Q: What chemical problem does this site pose?

A: The target, a thermonuclease family protein from Bosea, mixes exposed aromatic and aliphatic side chains with acids and arginines. A binder must cover the greasy patches while accommodating both kinds of charge. Every structure and binding effect described here is computed, not measured.

Q: The target's sequence is: MDPLNSSRNFLFGAAVLLFCPAVSSAQSYEFRPGQAVAIDGDTLRIGSQRIRLSAMDAPELSQVCRSDAGKATLCGRDSRDALAKLIREGVRCMVETHDRYGREVATCTNAAGLDIGREMIRQGWAVPYWRYGGARYSKAYDEALAADVGMHAGTFIDPEQWRRGERW

The starting minibinder is: VAVTADDLRELLRELRRIARRMRDGERDGSEGVDDDDINRLHRKYHRRKAQLERSGGVSEEVRRAFRELRREIERFQQ

This is the structural model for those sequences.
Amino acid sequence: MDPLNSSRNFLFGAAVLLFCPAVSSAQSYEFRPGQAVAIDGDTLRIGSQRIRLSAMDAPELSQVCRSDAGKATLCGRDSRDALAKLIREGVRCMVETHDRYGREVATCTNAAGLDIGREMIRQGWAVPYWRYGGARYSKAYDEALAADVGMHAGTFIDPEQWRRGERW
Amino acid sequence: VAVTADDLRELLRELRRIARRMRDGERDGSEGVDDDDINRLHRKYHRRKAQLERSGGVSEEVRRAFRELRREIERFQQ
Repeated sequence: MDPLNSSRNFLFGAAVLLFCPAVSSAQSYEFRPGQAVAIDGDTLRIGSQRIRLSAMDAPELSQVCRSDAGKATLCGRDSRDALAKLIREGVRCMVETHDRYGREVATCTNAAGLDIGREMIRQGWAVPYWRYGGARYSKAYDEALAADVGMHAGTFIDPEQWRRGERW
Repeated sequence: VAVTADDLRELLRELRRIARRMRDGERDGSEGVDDDDINRLHRKYHRRKAQLERSGGVSEEVRRAFRELRREIERFQQ
């Protein structure tokens, strides 16, 4: 939207230089307030780009959890809404990889300087993916468990089990 | 719900099975282990850790089982 803003850090690829996809540089995106939209608790959309937050897994958008009292809760929507709040004032993402469907996998920080994935986990709206670098979020996960926040205020099926069809 | 020494020993056995399958997969060229199993193992560990940290006065048997499990998890992450 605003490629000429003086505060942005991004790589210009001139058309003549298209043969050299950023092999030597980390791709970084900076987004102004209101440009990013949370699709679910671990994915945001910015223009035509989809950004998957690295090293964490959020409940599916349609996923249901249970409160301490056993009542159904809309944890997938609550997780999406928590992400929306974190990205509201702007986002900077450092791309780590991408998949063949055009999604970028990135670590993102918000305008307050918070690691968004870490904060989602600390608030109890996501769990780390330890296999894919999630060990860096273990402390935030321990904090969420100790505070019984978010999904940890009750019970839930792990997001990967929910995706496989596990239900109560 | 109280964490028992048997709970912790079962988790340690699961860790050792996963670690063995990873070594065997490297030899055979197969993956040998589902990524979801690794993530589930770590989530179980952290949940047990949190439960123990809330508990006052856990038995020495439980503490010993947890210390062994913690050492193996840390080694596994290396």

How do they meet?

A: Mainly through the binder's second helix. Residues mentioned with numbers below 100 are the binder's; the higher ones are the target's.

Q: The first round puts threonine in place of Asp36, glutamate in place of Arg43 and alanine in place of Gln77. What happens?

A: Asp36 pairs with Arg164 but sits near like-charged Glu160; Arg43 lies on Trp130 and pairs with Asp158 and Glu160; Gln77 grazes Trp130. The edits are predicted to be neutral, so the starting design stays. Thr36 meets Gln161 and Glu43 only brushes Tyr141, suggesting that Arg43's salt bridges are dispensable.

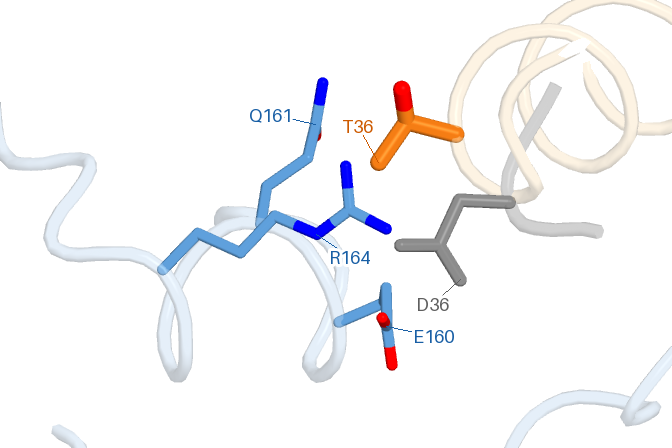
Threonine in place of Asp36 near Glu160, Gln161 and Arg164, with the old side chain gray, the new orange and target residues blue. Throughout, dashed lines are the polar contacts of just the one model drawn; the text goes by what most predictions agree on, which may be fewer bonds.

Q: What about tryptophan in place of Arg43, serine in place of Lys49 and leucine in place of Arg54?

A: Besides Arg43's contacts, Lys49 pairs with Asp142, and Arg54 with Asp148 and Leu145's backbone. Predicted binding is far weaker, with no reliable placement of the binder. Removing three positive charges facing acids may be responsible.

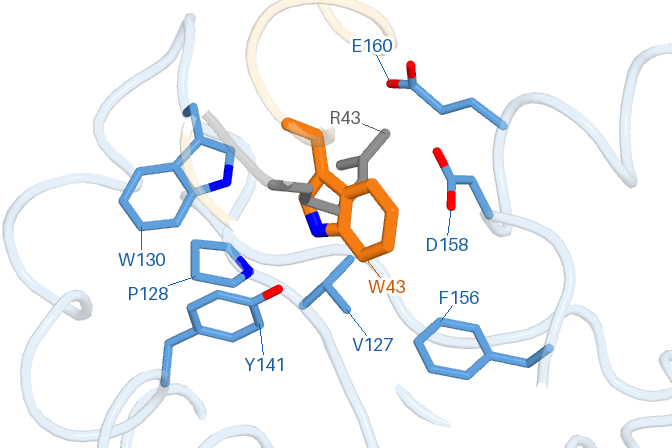
Tryptophan in place of Arg43, near Trp130, Asp158 and Glu160.

Q: Proline in place of Asp34, lysine in place of Ile38 and tyrosine in place of Arg43?

A: Asp34 grazes Arg164, Ile38 rests on Arg131, and Arg43 bridges two acids. This is expected to hurt badly, and the complex becomes uncertain. Lysine might repel Arg131, or tyrosine crowd the interface.

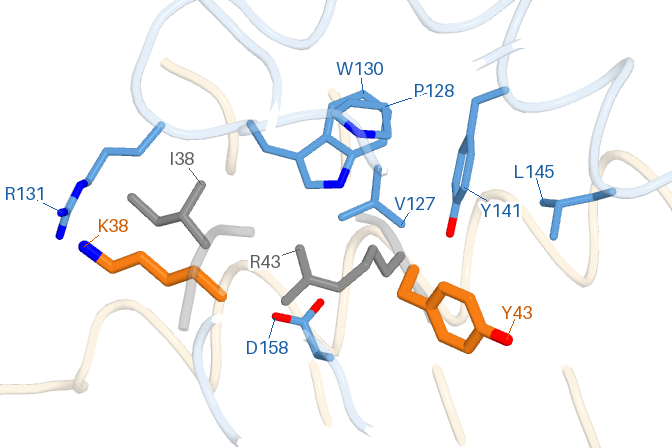
Tyrosine in place of Arg43 and lysine in place of Ile38, near Trp130, Arg131 and Asp158.

Q: Glutamate in place of His42, asparagine in place of Arg47 and methionine in place of Arg54?

A: His42 lies against Trp130, Arg47 skims Tyr141, Leu145 and Asp158, and Arg54 pairs with Asp148. The set is predicted to be strongly deleterious, leaving no dependable arrangement. Losing either the ring contact or the salt bridge could matter.

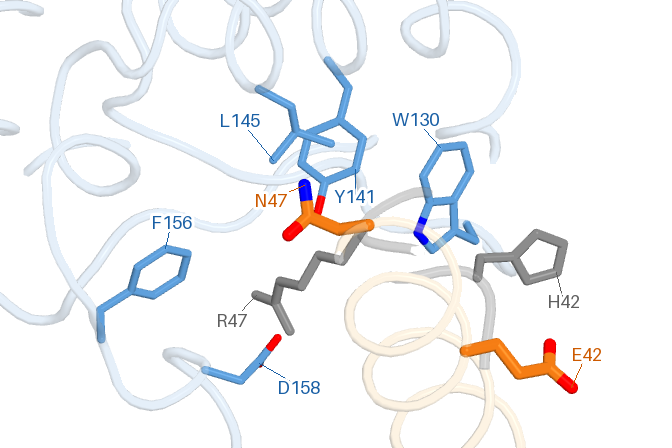
Asparagine in place of Arg47 and glutamate in place of His42, near Trp130, Tyr141 and Leu145.

Q: Lysine in place of Arg43 and glutamine in place of Arg47?

A: Arg43 holds two salt bridges, while Arg47 touches only lightly. Predicted binding is about the same, and neither edit is kept. Lys43 still pairs with Asp158 and Gln47 makes no lasting contact, so Arg47 probably contributes little.

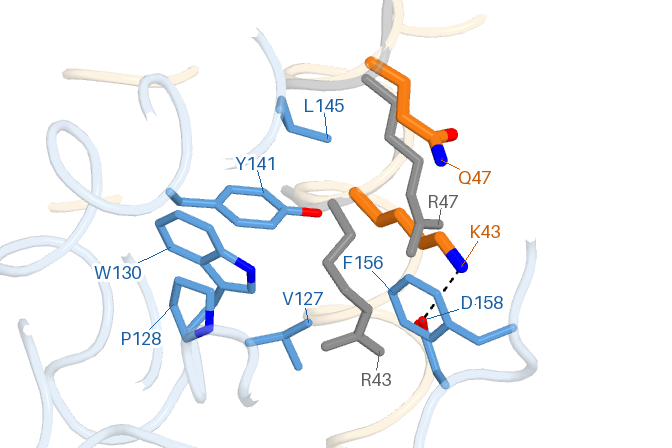
Lysine in place of Arg43 and glutamine in place of Arg47, near Trp130, Leu145 and Asp158.

Q: Glutamate in place of Asp34, serine in place of Asn39 and aspartate in place of Arg40?

A: Asp34 brushes Arg164 and Arg40 brushes Gln161; Asn39 touches Tyr129 and hydrogen-bonds to the backbone of Trp130 and Arg131. These edits are predicted to impair binding severely, and no convincing complex emerges. Serine may be too short for those bonds.

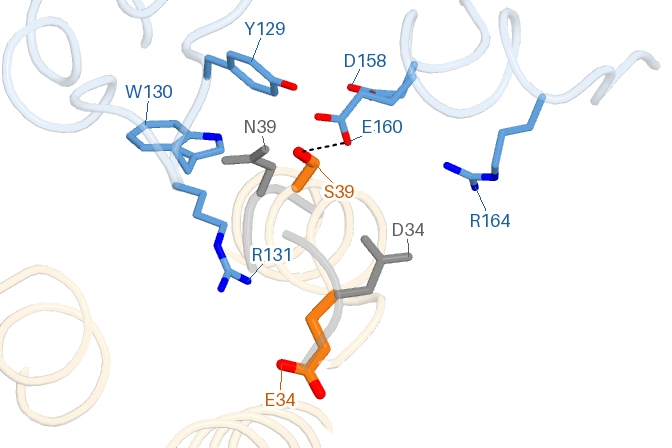
Serine in place of Asn39 and glutamate in place of Asp34, near Trp130, Arg131 and Arg164.

Q: Glutamate in place of Met22 and valine in place of Asp36?

A: Met22 hardly reaches Arg131, and Asp36 sits between Arg164 and Glu160. The pair is expected to help and gives the best design so far. Glu22 forms a salt bridge with Arg131, while Val36 nestles against Glu160, Gln161 and Arg164. Added attraction and relieved repulsion may both contribute.

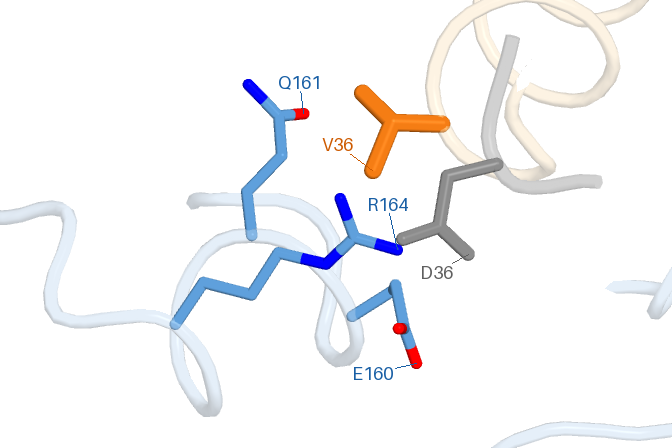
Valine in place of Asp36, beside Glu160, Gln161 and Arg164.

Q: Glycine in place of Val36, asparagine in place of His42 and methionine in place of Arg54?

A: Val36 has that new packing, His42 covers Trp130, and Arg54 holds Asp148 and the backbone of Leu145 and Ala146. Predicted binding is much weaker, with the binder's position unresolved. All three contacts are at risk, and glycine may loosen the helix.

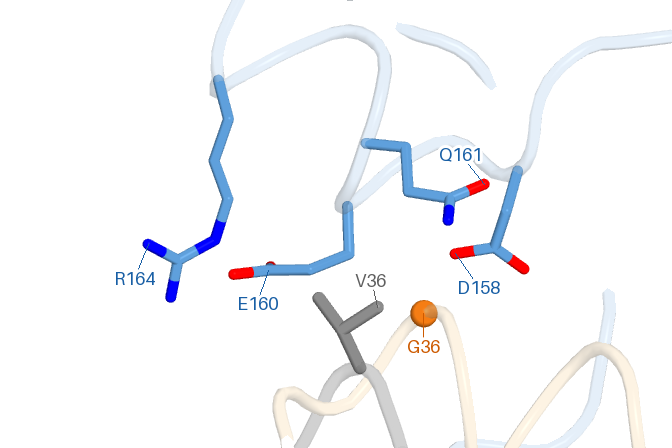
Glycine in place of Val36, near Glu160, Gln161 and Arg164.

Q: Glutamate in place of Ile38 and valine in place of Gln77?

A: Ile38 now only skims Trp130 and Arg131; Gln77 rests on Ala135. The edits are expected to hurt greatly, although Glu38 pairs with Arg131. Val77 barely reaches Ala135, and Val33's backbone loses its hydrogen bond to Arg131. Perhaps the new bridge disturbs its neighbors.

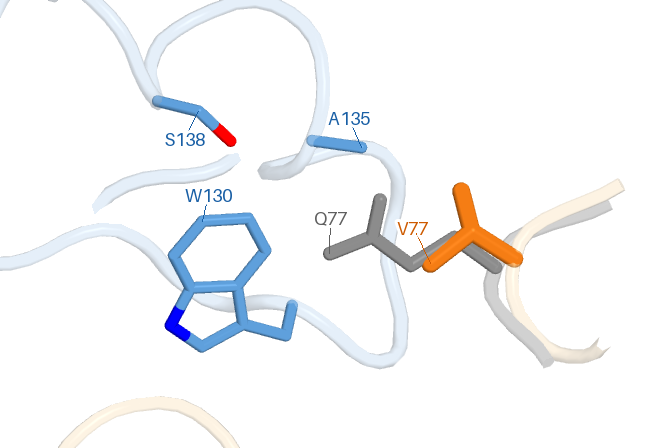
Valine in place of Gln77, near Trp130, Ala135 and Ser138.

Q: Valine in place of Ile38 and arginine in place of Lys49?

A: Ile38 touches lightly, while Lys49 both lies against and pairs with Asp142. The result is predicted to be highly deleterious. Val38 meets Arg131 and Arg49 keeps the bridge, but packing on Asp142 goes, as does Gln77's on Ala135. These small shifts do not readily explain the drop.

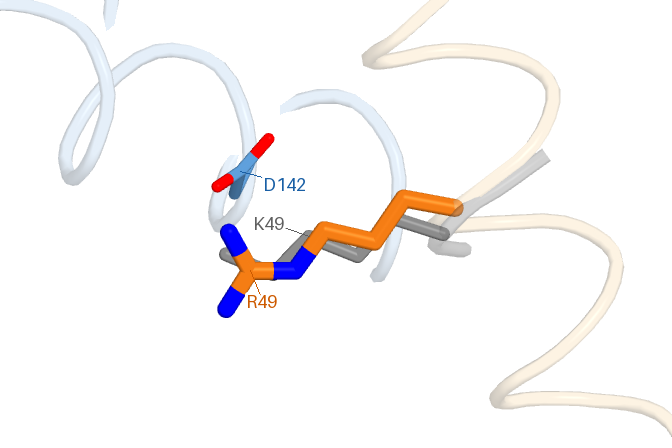
Arginine in place of Lys49, beside Asp142.

Q: Leucine in place of Ile38 and leucine in place of Arg47?

A: Ile38 skims Trp130 and Arg131, and Arg47 grazes Leu145. This is predicted to improve binding, and both edits join the best design so far. Leu38 packs against Trp130 and Arg131, while Leu47 still only grazes Leu145. Leucine's shape may fit better at 38, and it favors helices. Arg43 also trades Asp158 for Phe156.

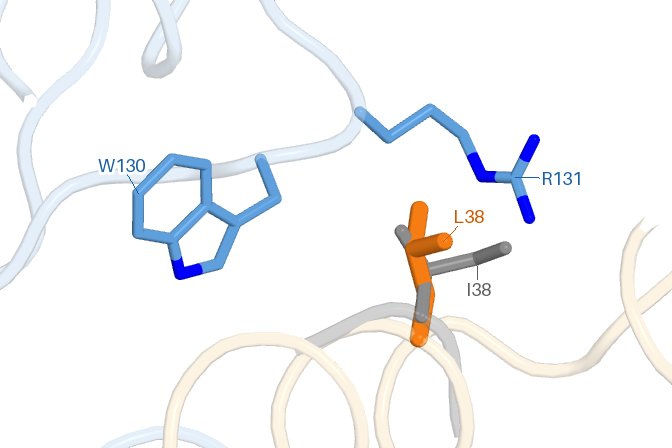
Leucine in place of Ile38, beside Trp130 and Arg131.

Q: Aspartate in place of Glu22 and phenylalanine in place of Val33?

A: Both old residues hold Arg131, Glu22 by charge and Val33 through its backbone. Predicted binding is far weaker. Asp22 keeps the bridge, but Phe33 has no stable target contact, so its bulk may displace the binder's loop.

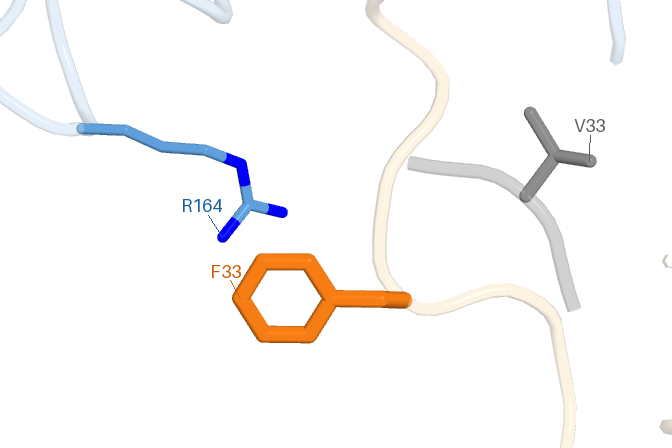
Phenylalanine in place of Val33 near Arg164, with the old binder overlaid on the new arrangement.

Q: Asparagine in place of Glu22 and lysine in place of Gln77?

A: Glu22 pairs with Arg131, and Gln77 rests on Ala135. This is expected to hurt substantially. The binder shifts: Asn22 loses contact, Lys77 reaches Ser138 and pairs with Asp142, and Leu38 leaves Arg131. The new bridge apparently cannot offset a loosened grip on Arg131.

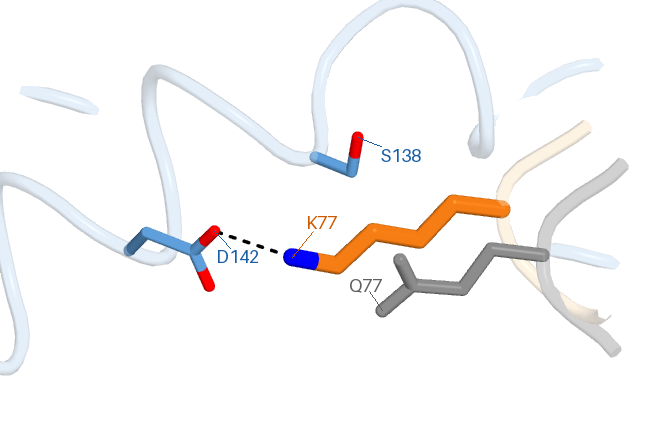
Lysine in place of Gln77 near Ser138 and Asp142, with the old binder overlaid on the new arrangement.

Q: Lysine in place of Asp35 and tryptophan in place of Arg54?

A: Asp35 pairs with Arg131; Arg54 holds Asp148 and nearby backbone. The edits are predicted to impair binding sharply, with no trustworthy complex. Both salt bridges are forfeited, and lysine probably repels Arg131.

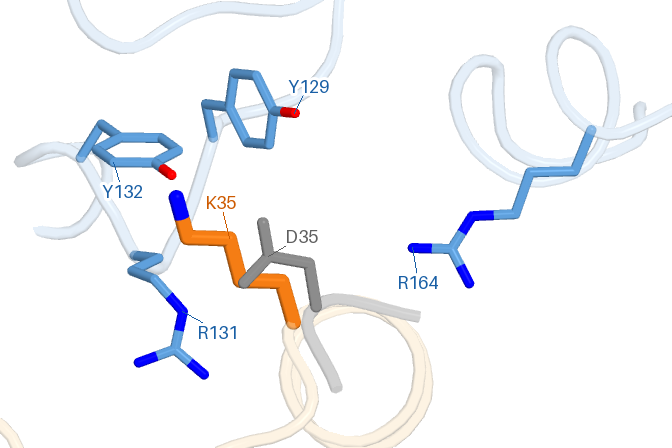
Lysine in place of Asp35 near Arg131 and Tyr132, with the variant overlaid on the earlier arrangement.

Q: Lysine in place of Arg43, valine in place of Ala50 and lysine in place of Arg54?

A: Arg43 hydrogen-bonds to Phe156's backbone, Ala50 grazes Leu145, and Arg54 has its bridge and backbone bonds. Predicted binding is stronger, making this the best design so far. Val50 packs against Asp142, Leu145 and Ala146, and Leu47 settles onto Leu145. Lys43 touches little, and Lys54 bonds to Ala146's backbone without bridging Asp148. Fuller nonpolar packing plausibly outweighs the lost polar contacts.

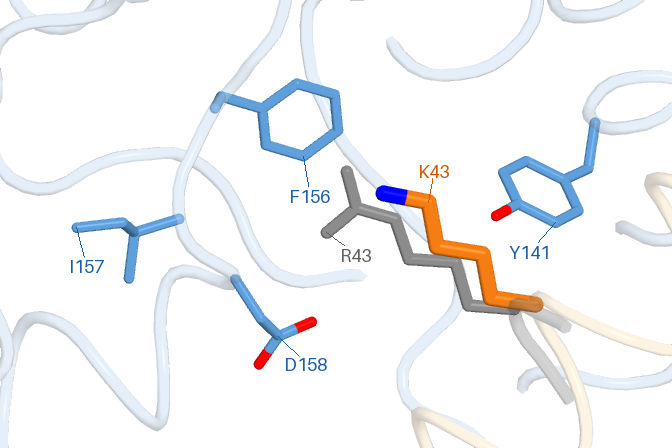
Lysine in place of Arg43, near Tyr141, Phe156 and Asp158.

Q: Threonine in place of Ala19, arginine in place of Gln51 and arginine in place of Gln77?

A: Only Gln77 consistently touches the target, at Ala135. The set is predicted to be neutral and is not kept. Arg77 moves onto Trp130, perhaps an even trade, while the others stay clear.

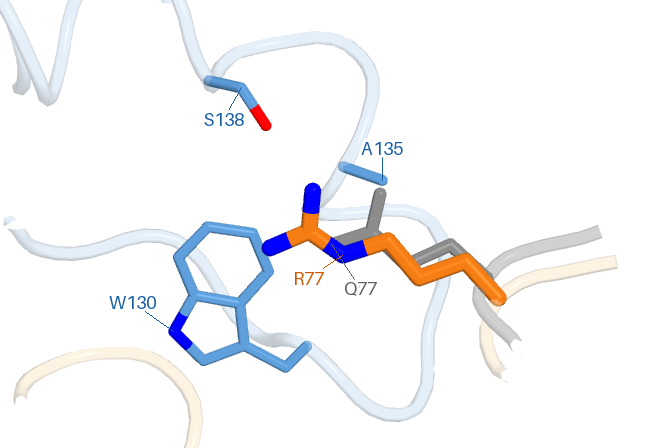
Arginine in place of Gln77, near Trp130, Ala135 and Ser138.

Q: Glutamine in place of Asp35, aspartate in place of Val36 and leucine in place of Asn39?

A: Asp35 pairs with Arg131, Val36 meets Gln161 and Arg164, and Asn39 touches Trp130 and hydrogen-bonds to Asp158. The trio is expected to hurt badly. Asp36 pairs with Arg164, but Gln35 turns to Glu160, Leu39 barely engages, and Glu22 and Asp34 lose their bridges. The polar network seems to unravel.

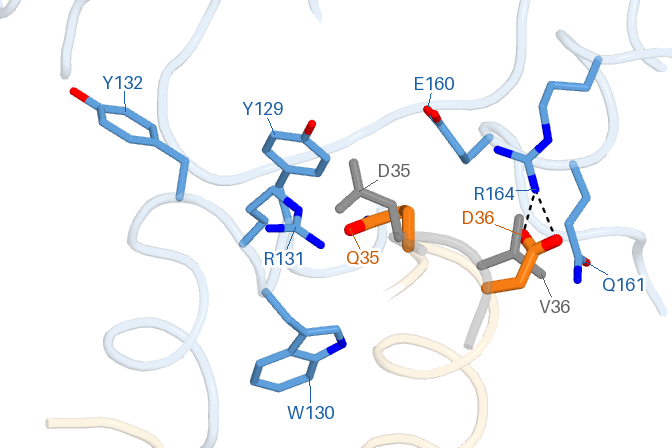
Glutamine in place of Asp35 and aspartate in place of Val36, near Arg131, Glu160 and Arg164.

Q: Phenylalanine in place of Leu41 and arginine in place of Gln77?

A: Leu41 has no regular target contact; Gln77 rests on Ala135. Predicted binding is essentially unchanged, so neither is adopted. Phe41 stays clear, and Arg77 adds a hydrogen bond to Ser138, possibly offset by Lys49 losing its packing on Asp142.

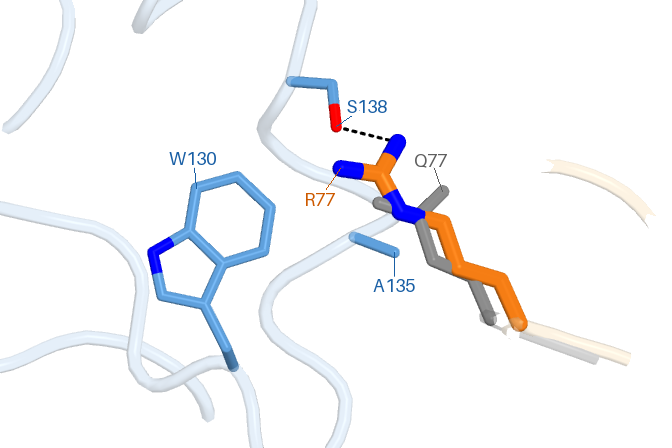
Arginine in place of Gln77, beside Trp130, Ala135 and Ser138.

Q: Which design is best overall?

A: The one carrying Glu22, Val36, Leu38, Lys43, Leu47, Val50 and Lys54. Its interface is modelled with confidence, and its predicted binding is far stronger than the starting design's.

Its sequence is: VAVTADDLRELLRELRRIARRERDGERDGSEGVDDVDLNRLHKKYHLRKVQLEKSGGVSEEVRRAFRELRREIERFQQ

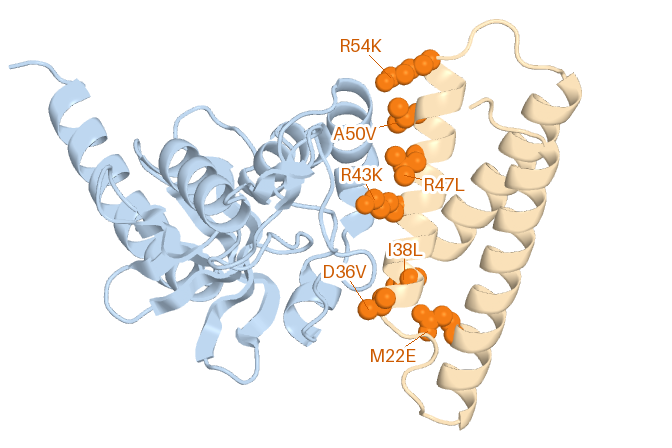
The final complex, with the target pale blue, the binder pale orange and changed side chains as orange spheres.

Q: What does this target want from a binder?

A: Edits came in groups, so individual roles are inferred. The predictions favor acids at 22 and 35 and Val33's backbone around Arg131, with Asp34 facing Arg164. They favor Leu38, Asn39, His42 and His46 around Trp130, valine at 36 against Gln161 and Arg164, and Leu47 and Val50 over Leu145. Lys49 suits Asp142, and 54 appears to need a long, positive hydrogen-bond donor.

They disfavor sets that put aromatics at 33 or 43, charges at 38 or nonpolar residues at 54, or that replace Asp35, Asn39 or His42. They also discourage adding a salt bridge at the expense of the surrounding contacts.